# Fitting a small helical binder to a response regulator domain

How do you cover an oily patch of protein when there are charges all around its edge? Nonpolar side chains gain from being buried, while charged ones need water or a partner. That is the problem posed by our target, a response regulatory domain-containing protein.

The target sequence: MPRVLVVDDQADVRAMISIVLRIHRFEIVEAGSAASALKLFEDASFDLAIVDIFLQGTNGSDLIAAMRARVLGLPVIAISGMTALDFLSETPELSDVVCLQKPFRPLDLMRAIESAMGSARPRGDAIAGAAL

Our starting minibinder, 64 residues long: DEKEAEALLKRLKILAKGGKYDKEFYEILDELMVRGLASNFPKKLRKEFIEVAEEFLKKEEEKQ

Predicted starting complex, target first:
């Protein structure tokens, strides 16, 4: 079961993202800050990180860089209110990070996960009747 | 708009209460997920949606 670290300082938004992932049977660990995310990342291994770029107290791109310095080639999805073009012009060093603009559909998240993880499919069938 | 989102959430709650996790349930779930990620979505409605979705997931996880 893929283990995903979800980093977003807005608890209700983070909960909505976690709902989609639970429908698709991922194991989720949530973090509300970059500091707590780094502590969790140091103590466990993750198959994917989903990081909101706009975090209070730090830049989410700095967090992504820190995680990738520890795990080469870590699959990462950057969530942003900005377009992918704006994201790339502000953080060109993260050009290989999948960017997902808010708001997005659950299918868009699943496609972003496939892209980040090299075509990994969700494990098993989704919860019965899910056509997300 | 907010009134449309309230109607969708009310319908979702009815379907969940009746145990009807059919195509309509998932279509409404999907639509509210998109709307709920928008910055201007009412916080009260977001919380209500999360509660319904969490209860659904809890039931599904208990089947295992």
């Amino acid at each position: 079961m893929p283990r995903v670290l979800v980093v977003d300082d807005q608890a209700d938004v983070r909960a909505m993202i976690s709902i989609v992932l639970r429908i698709h049977r991922f194991e989720i660990v949530e973090a509300g800050s970059a500091a707590s995310a780094l502590k969790l990342f140091e103590d466990a291994s993750f198959d994917l990180a989903i990081v909101d770029i706009f975090l209070q107290g730090t830049n989410g791109s700095d967090l992504i860089a820190a995680m990738r310095a520890r795990v080469l080639g870590l699959p990462v999805i950057a969530i942003s209110g900005m377009t992918a073009l704006d994201f790339l012009s502000e953080t060109p060093e993260l050009s290989d990070v999948v960017c997902l603009q808010k708001p997005f559909r659950p299918l868009d998240l699943m496609r972003a996960i496939e892209s980040a993880m090299g075509s990994a499919r969700p494990r098993g069938d989704a919860i019965a009747g899910a056509a997300l | 708009d907010e009134k449309e989102a309230e109607a969708l959430l009310k319908r979702l709650k009815i379907l969940a209460k009746g145990g009807k996790y059919d195509k309509e349930f998932y279509e409404i779930l999907d639509e509210l997920m998109v709307r709920g990620l928008a910055s201007n979505f009412p916080k009260k409605l977001r919380k209500e949606f999360i509660e319904v979705a969490e209860e659904f997931l809890k039931k599904e996880e208990e089947k295992q």

None of these binders has been made or tested; every structure and binding effect is a computed prediction.

The target's patch includes Met16, Ile19, Val20 and Ile23 on a helix, with Pro103, Phe104 and Pro106 alongside. Its Asp12, Arg22 and Arg105 supply the charges. The binder faces them with helices 2 and 3. Each variant is built on the best design so far and compared with it, and only improvements carry forward.

## The helix contacts and the outer surface

We begin with L57V. The binder's Leu57, on helix 3, rests against the target's Ile19, Arg22 and Ile23. When we examine predicted binding, the result is a gain over the starting design, so we keep it. Val57 lets go of target Ile19, which binder Met33 picks up, and binder Val34 and Leu37 also add contacts. Perhaps the shorter side chain lets helix 2 settle closer.

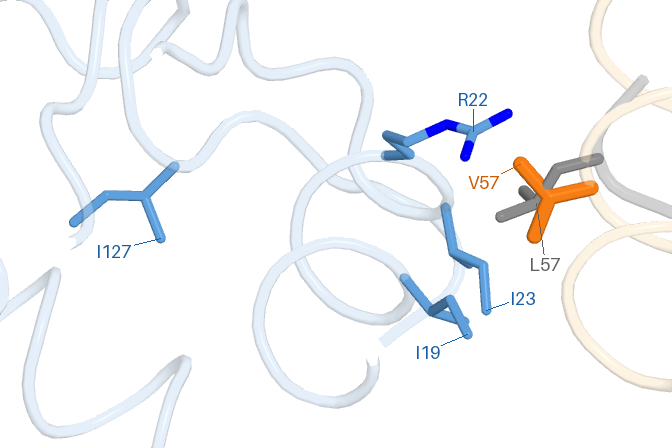
L57V beside target Ile19, Arg22, Ile23 and Ile127, with the old side chain gray, the new one orange and target residues blue. Dashes in these pictures mark polar contacts in a single prediction; the text goes by what most predictions agree on, which may be fewer bonds.

Next comes A7R, at a helix 1 alanine with no lasting target contact. It is worth a look because it leaves predicted binding about where it was. The arginine finds no partner either, presumably being too far away.

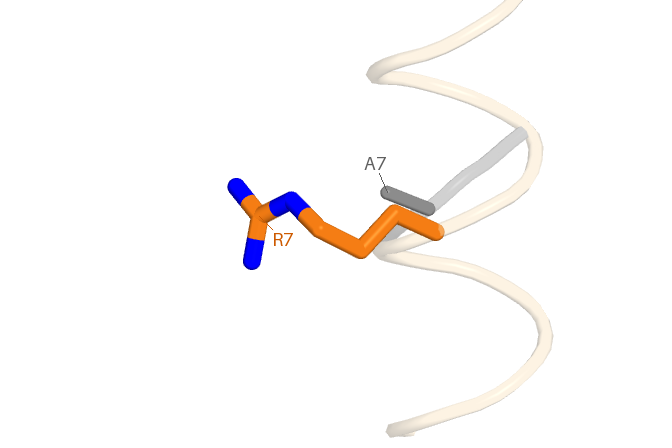
A7R, with no target residue near enough to draw.

Now take L32F+E54I+F56Y+Q64K. Binder Leu32 grazes target Met16, Glu54 and Phe56 lie on target Ile19 and Ile23, and Gln64 hydrogen-bonds to target Arg25. This combination is likely a setback. Phe32 meets target Met16 and Ile54 stays on target Ile19, but Tyr56 and Lys64 lose their partners. The binder shifts, and its Glu31 loses a salt bridge to target Arg105. We cannot blame any single change.

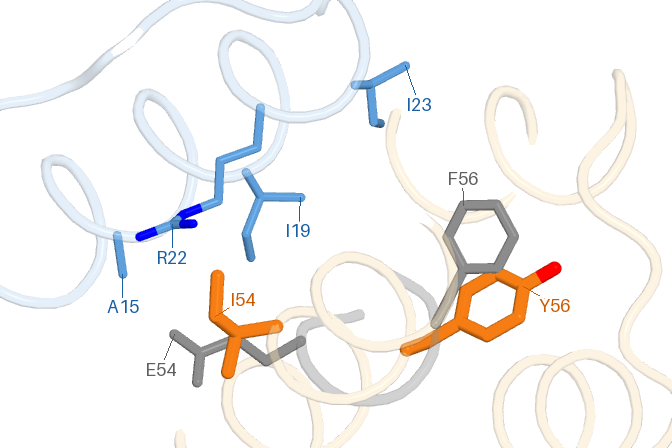
E54I and F56Y near target Ala15, Ile19, Arg22 and Ile23.

## Helix 2 and the loop around target Arg105

V34F replaces a valine that touches the target's Pro103 and Arg105. In computed binding, the result is a gain, and Phe34 carries forward. The ring keeps both contacts and adds target Phe104, so it probably covers loop surface that valine cannot reach.

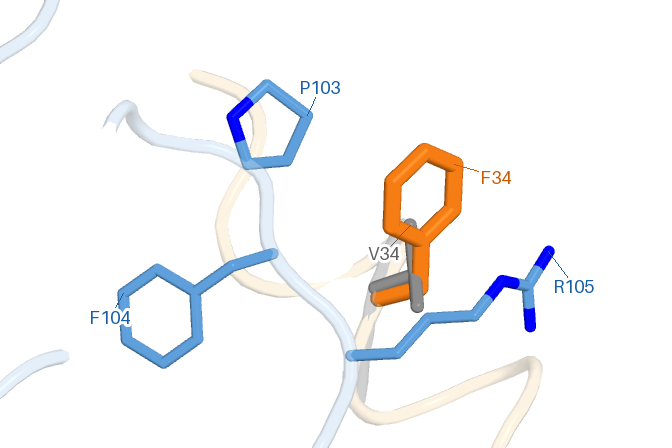
V34F with target Pro103, Phe104 and Arg105.

Consider Y26F+L32R+L37F+E54R. Binder Tyr26 touches target Leu132, Leu32 grazes target Met16, Leu37 sits among target Met16, Pro103 and Phe104, and Glu54 meets target Ile19. This variant deserves a look because it severely impairs predicted binding. The binder can no longer be placed reliably, so we have no new contacts to explain why.

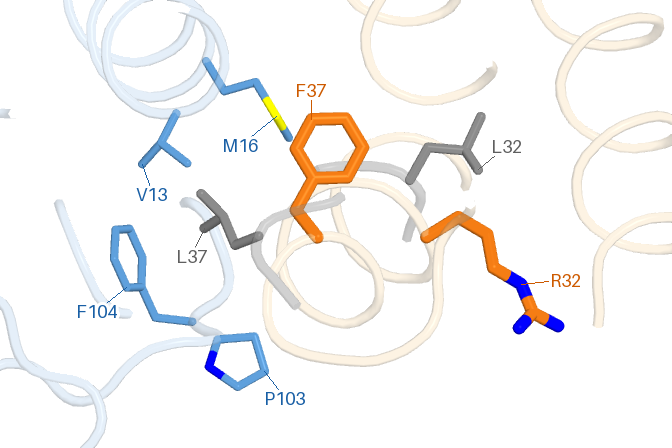
L37F and L32R, overlaid on the earlier design's pose, with target Val13, Met16, Pro103 and Phe104.

D30Y replaces an aspartate that forms a salt bridge with the target's Arg105. It is likely a setback. Tyr30 hydrogen-bonds to target His24 and leans on target Pro106, while binder Met33 comes off target Met16. The new contacts apparently do not repay the lost charge pair and packing.

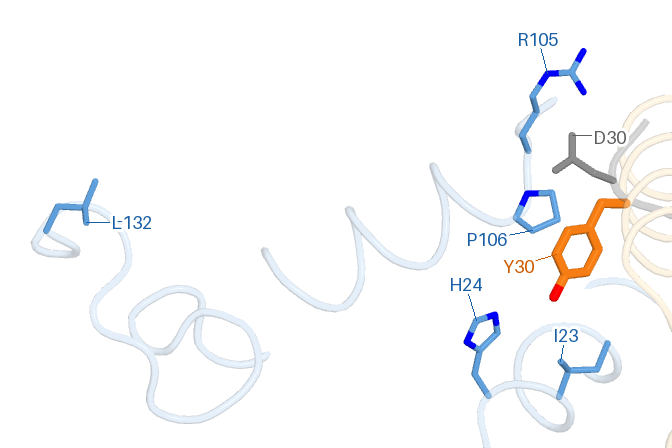
D30Y among target Ile23, His24, Arg105, Pro106 and Leu132.

## Exposed positions and the edge at target Ile19

E51R reverses a charge on helix 3, where the glutamate has no regular target partner. We examine predicted binding and find rough parity with the best design so far. Arg51 has no partner either, and probably faces water.

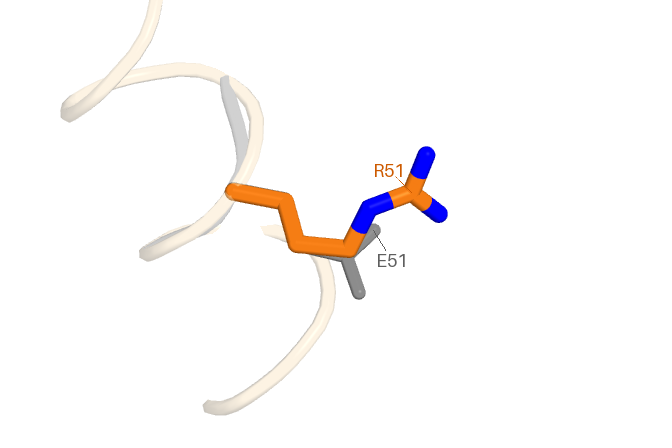
E51R, with no target residue within drawing distance.

E54Q alters a glutamate lying against the target's Ile19. It is worth a look because it hardly moves modelled binding. Glutamine keeps that contact, which suggests the charge matters little here.

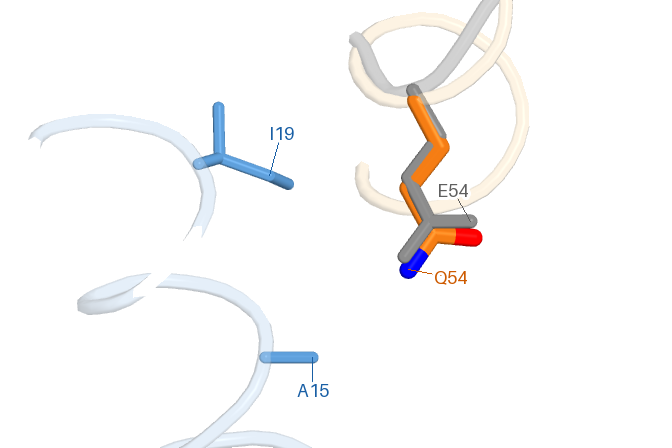
E54Q beside target Ala15 and Ile19.

A53G removes a methyl group that also touches target Ile19. It is likely a wash, so the best design so far stands. Gly53 only brushes that residue, but binder Leu29, Met33 and Ile50 gain contacts, which may compensate.

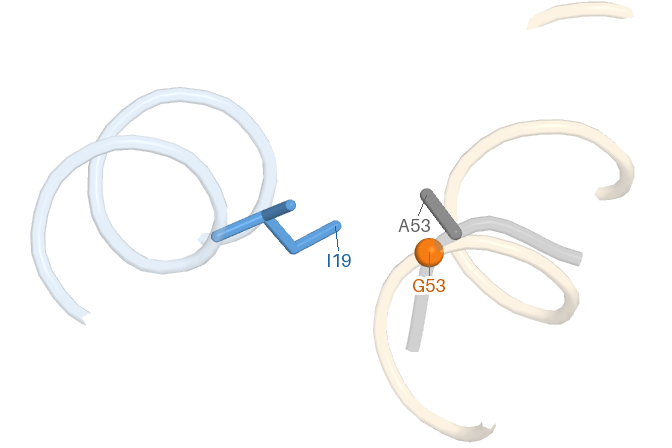
A53G next to target Ile19.

D22N changes a binder loop aspartate that makes no persistent target contact. For predicted binding, the result is near parity. The asparagine also stays clear, so the interface probably does not feel the lost charge.

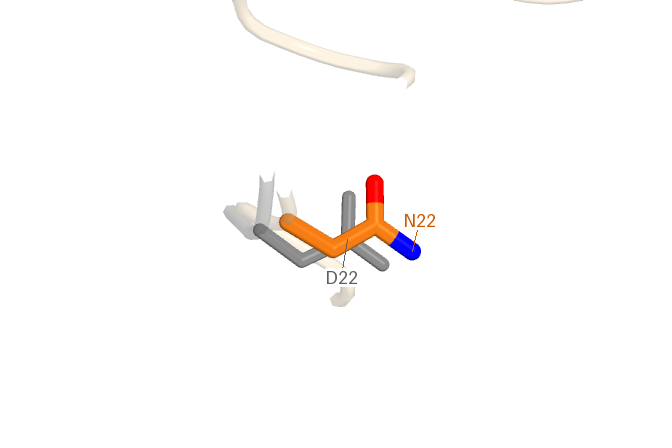
D22N, with no target residue close enough to show.

## Around target Met16 and out to Arg22

Now M33I+A53G. Binder Met33 spans the target's Met16, Ile19, Val20 and Pro106, and Ala53 touches target Ile19. The pair merits attention because it improves predicted binding, and we keep both. Ile33 retains all those partners except Ile19, which Gly53 only skims. Since A53G alone is neutral, the isoleucine seems responsible, by itself or together with the glycine. A branched side chain, less flexible than methionine, may give up less freedom on binding.

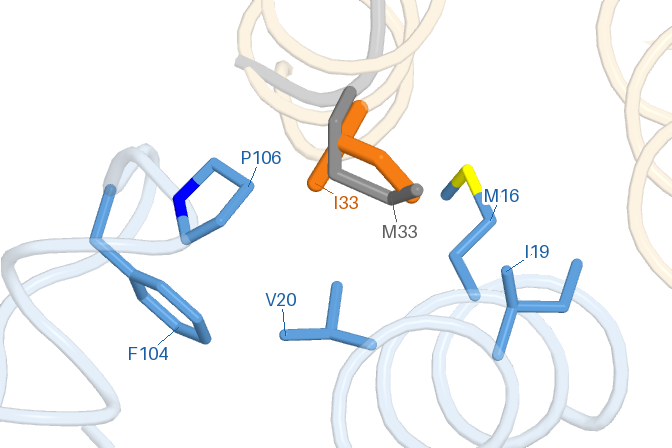
M33I among target Met16, Ile19, Val20, Phe104 and Pro106.

G36A adds a methyl group where glycine only just reaches the target's Met16. It is likely a setback. Ala36 now presses on that methionine, while binder Ile33 loses it. One new contact may be displacing a more useful one.

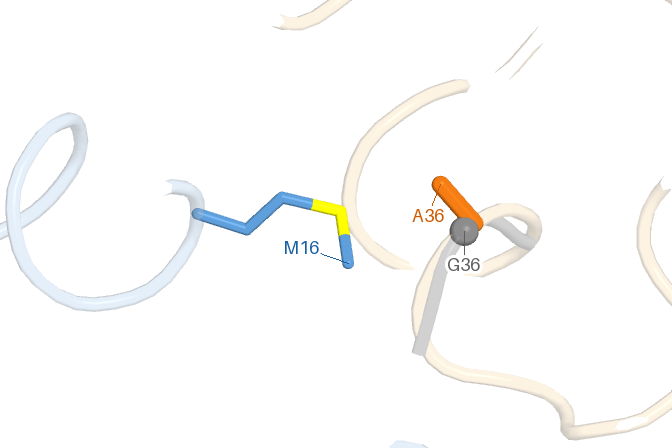
G36A beside target Met16.

Next is D30A+K58Y+E61H+Q64W. Binder Asp30 and Glu61 form salt bridges with target Arg105 and Arg22, Lys58 grazes target Arg22, and Gln64 hydrogen-bonds to target Arg25. Examining predicted binding, we find a large loss. No dependable bound arrangement emerges. Removing several arginine partners at once is a plausible cause, though we cannot separate the changes.

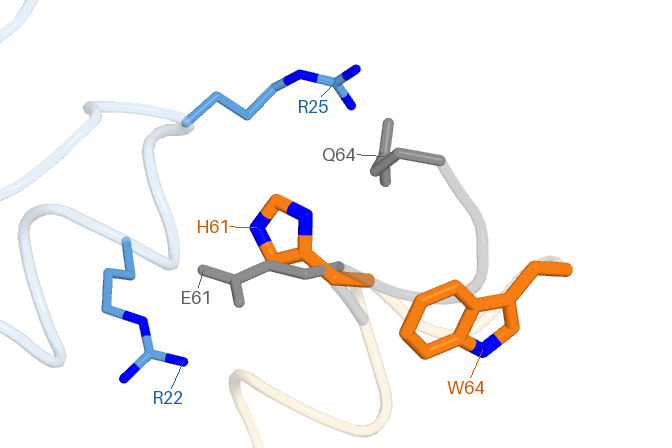
E61H and Q64W, overlaid on the earlier design's pose, with target Arg22 and Arg25.

In I33L+F49L+E54D+F56I, the old Ile33 touches target Met16, Val20 and Pro106, while Phe49, Glu54 and Phe56 touch target Met16, Ile19 and Ile23, respectively. The set is worth a look because it sharply weakens modelled binding. Leu33 and Ile56 keep their partners, but Leu49 and Asp54 scarcely reach theirs. Binder Val57 also leaves target Ile23, and binder Glu61 loses its salt bridge. Shortening several side chains may loosen the hold of helix 3.

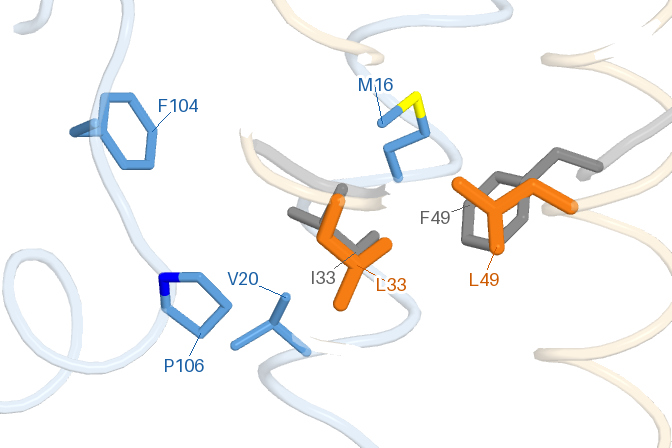
I33L and F49L with target Met16, Val20, Phe104 and Pro106.

What about F34Y+L37K+A38V+I50L? Binder Phe34 and Leu37 cover the loop around target Pro103, which Ala38 brushes, and Ile50 lies on target Asp12, Ala15 and Met16. This is likely a major setback. There is no trustworthy placement to inspect. Burying lysine's charge in leucine's nonpolar surroundings could be costly, but that is only an inference.

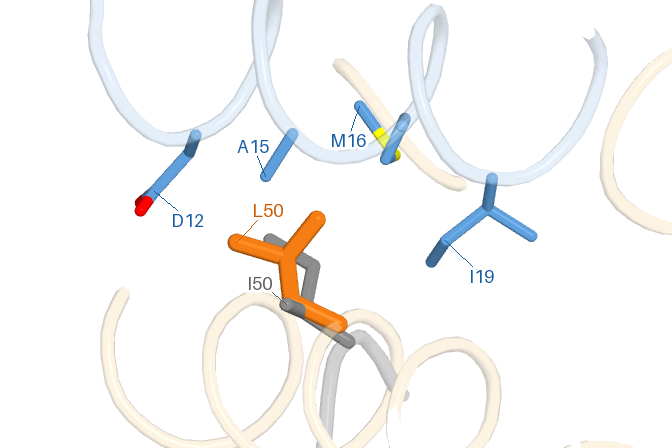
I50L, overlaid on the earlier design's pose, with target Asp12, Ala15, Met16 and Ile19.

Then we have I33A+L37Y+K58Q+E61A. Binder Ile33 and Leu37 share target Met16, while Lys58 grazes target Arg22 and Glu61 pairs with it. The result for computed binding is a large loss. Ala33 keeps only target Pro106, Tyr37 trades target Pro103 for Ile17, and Gln58 and Ala61 lose touch with the target. Thinner central packing and the missing salt bridge may both contribute.

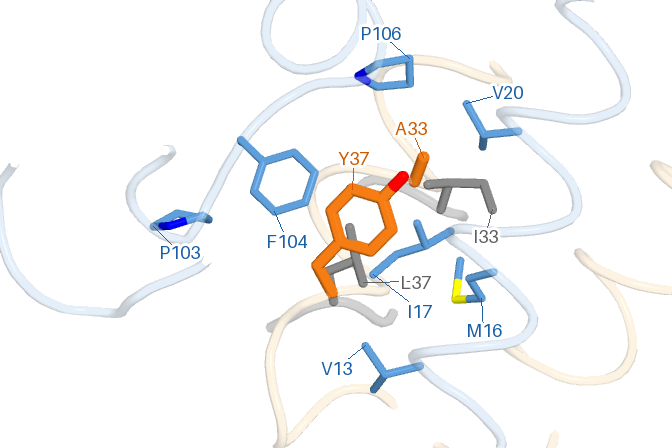
L37Y and I33A with target Val13, Met16, Ile17, Val20, Pro103, Phe104 and Pro106.

## The flanks at target Ile23 and Pro103

Take K43D+E54Q+F56A+K63M. Neither binder lysine has a steady target partner, while Glu54 and Phe56 rest on target Ile19 and Ile23. The variant is worth a look because it improves predicted binding, and all four changes carry forward. Gln54 keeps its contact, while Asp43, Ala56 and Met63 make no lasting ones. Binder Tyr26 takes over target Ile23, and binder Asp30 loses its salt bridge. These contacts do not readily explain the gain.

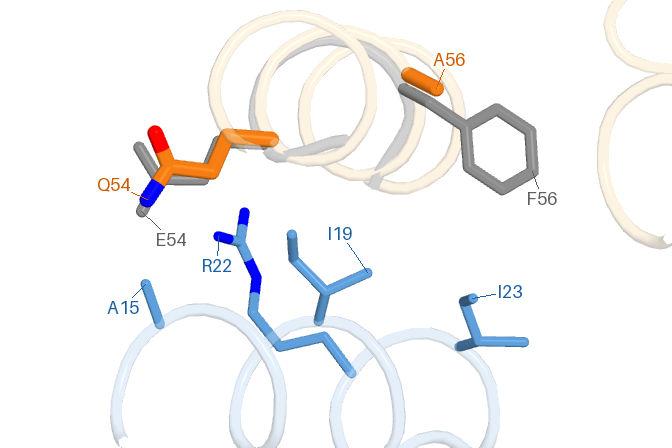
E54Q and F56A near target Ala15, Ile19, Arg22 and Ile23.

Now F34Y+G36A+L37F+R46K. Binder Phe34 covers the target loop, Gly36 skims target Met16, Leu37 touches target Val13, Met16, Pro103 and Phe104, and Arg46 lies along target Asp12 and Met16. This is likely a serious setback. Tyr34 and Phe37 keep the same partners, and Ala36 presses on target Met16. Lys46 leaves that methionine and forms a salt bridge with target Asp12, as binder Lys47 loses its own. Binder Ile33 comes off target Val20, so added bulk may be wedging helix 2 away.

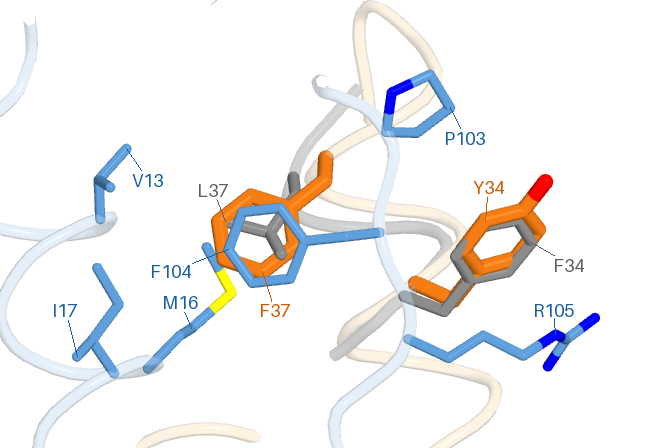
L37F and F34Y with target Val13, Met16, Ile17, Pro103, Phe104 and Arg105.

K17E+F34Y changes a helix 1 lysine with no stable target contact, along with the ring on target Pro103, Phe104 and Arg105. Predicted binding comes out about level with the best design so far, so neither change is kept. Glu17 stays out of contact and Tyr34 keeps the same partners. The hydroxyl seems tolerated, which points to other changes in the earlier losses that included it.

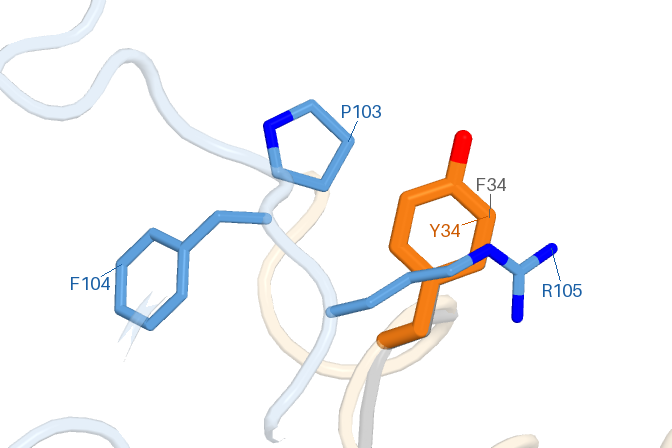
F34Y against target Pro103, Phe104 and Arg105.

## The whole interface

The best design overall carries M33I+V34F+K43D+A53G+E54Q+F56A+L57V+K63M. It is predicted to bind far better than the start, with a confidently modelled interface.

Its sequence: DEKEAEALLKRLKILAKGGKYDKEFYEILDELIFRGLASNFPDKLRKEFIEVGQEAVKKEEEMQ

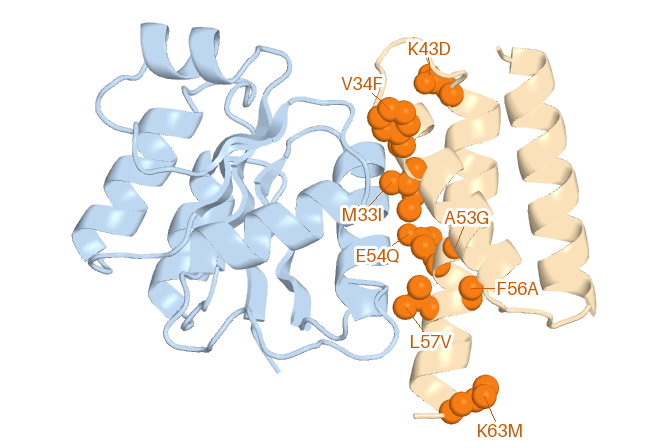
The final complex, with the target pale blue, the binder pale orange and side chains that differ from the start as orange spheres.

So what does this target want? The predictions favor a closely fitted nonpolar center on binder helix 2: isoleucine at 33 against target Met16, Val20 and Pro106, an aromatic ring at 34 over the target loop, leucine at 37, and glycine at 36 to leave room. On helix 3 they favor a compact valine at 57, while Phe49 and Ile50 help surround target Met16.

At the edge, the favored design pairs binder Glu31 with target Arg105, Glu61 with target Arg22, and Lys47 with target Asp12. Our evidence for binder positions 37, 49, 50 and 61 comes only from combined changes, and positions 31 and 47 are never varied.

The predictions discourage alanine at 36, tyrosine at 30, and combinations that shrink, crowd or charge the center or strip away partners of the target's arginines. Changing a single charge away from the interface is expected to do little.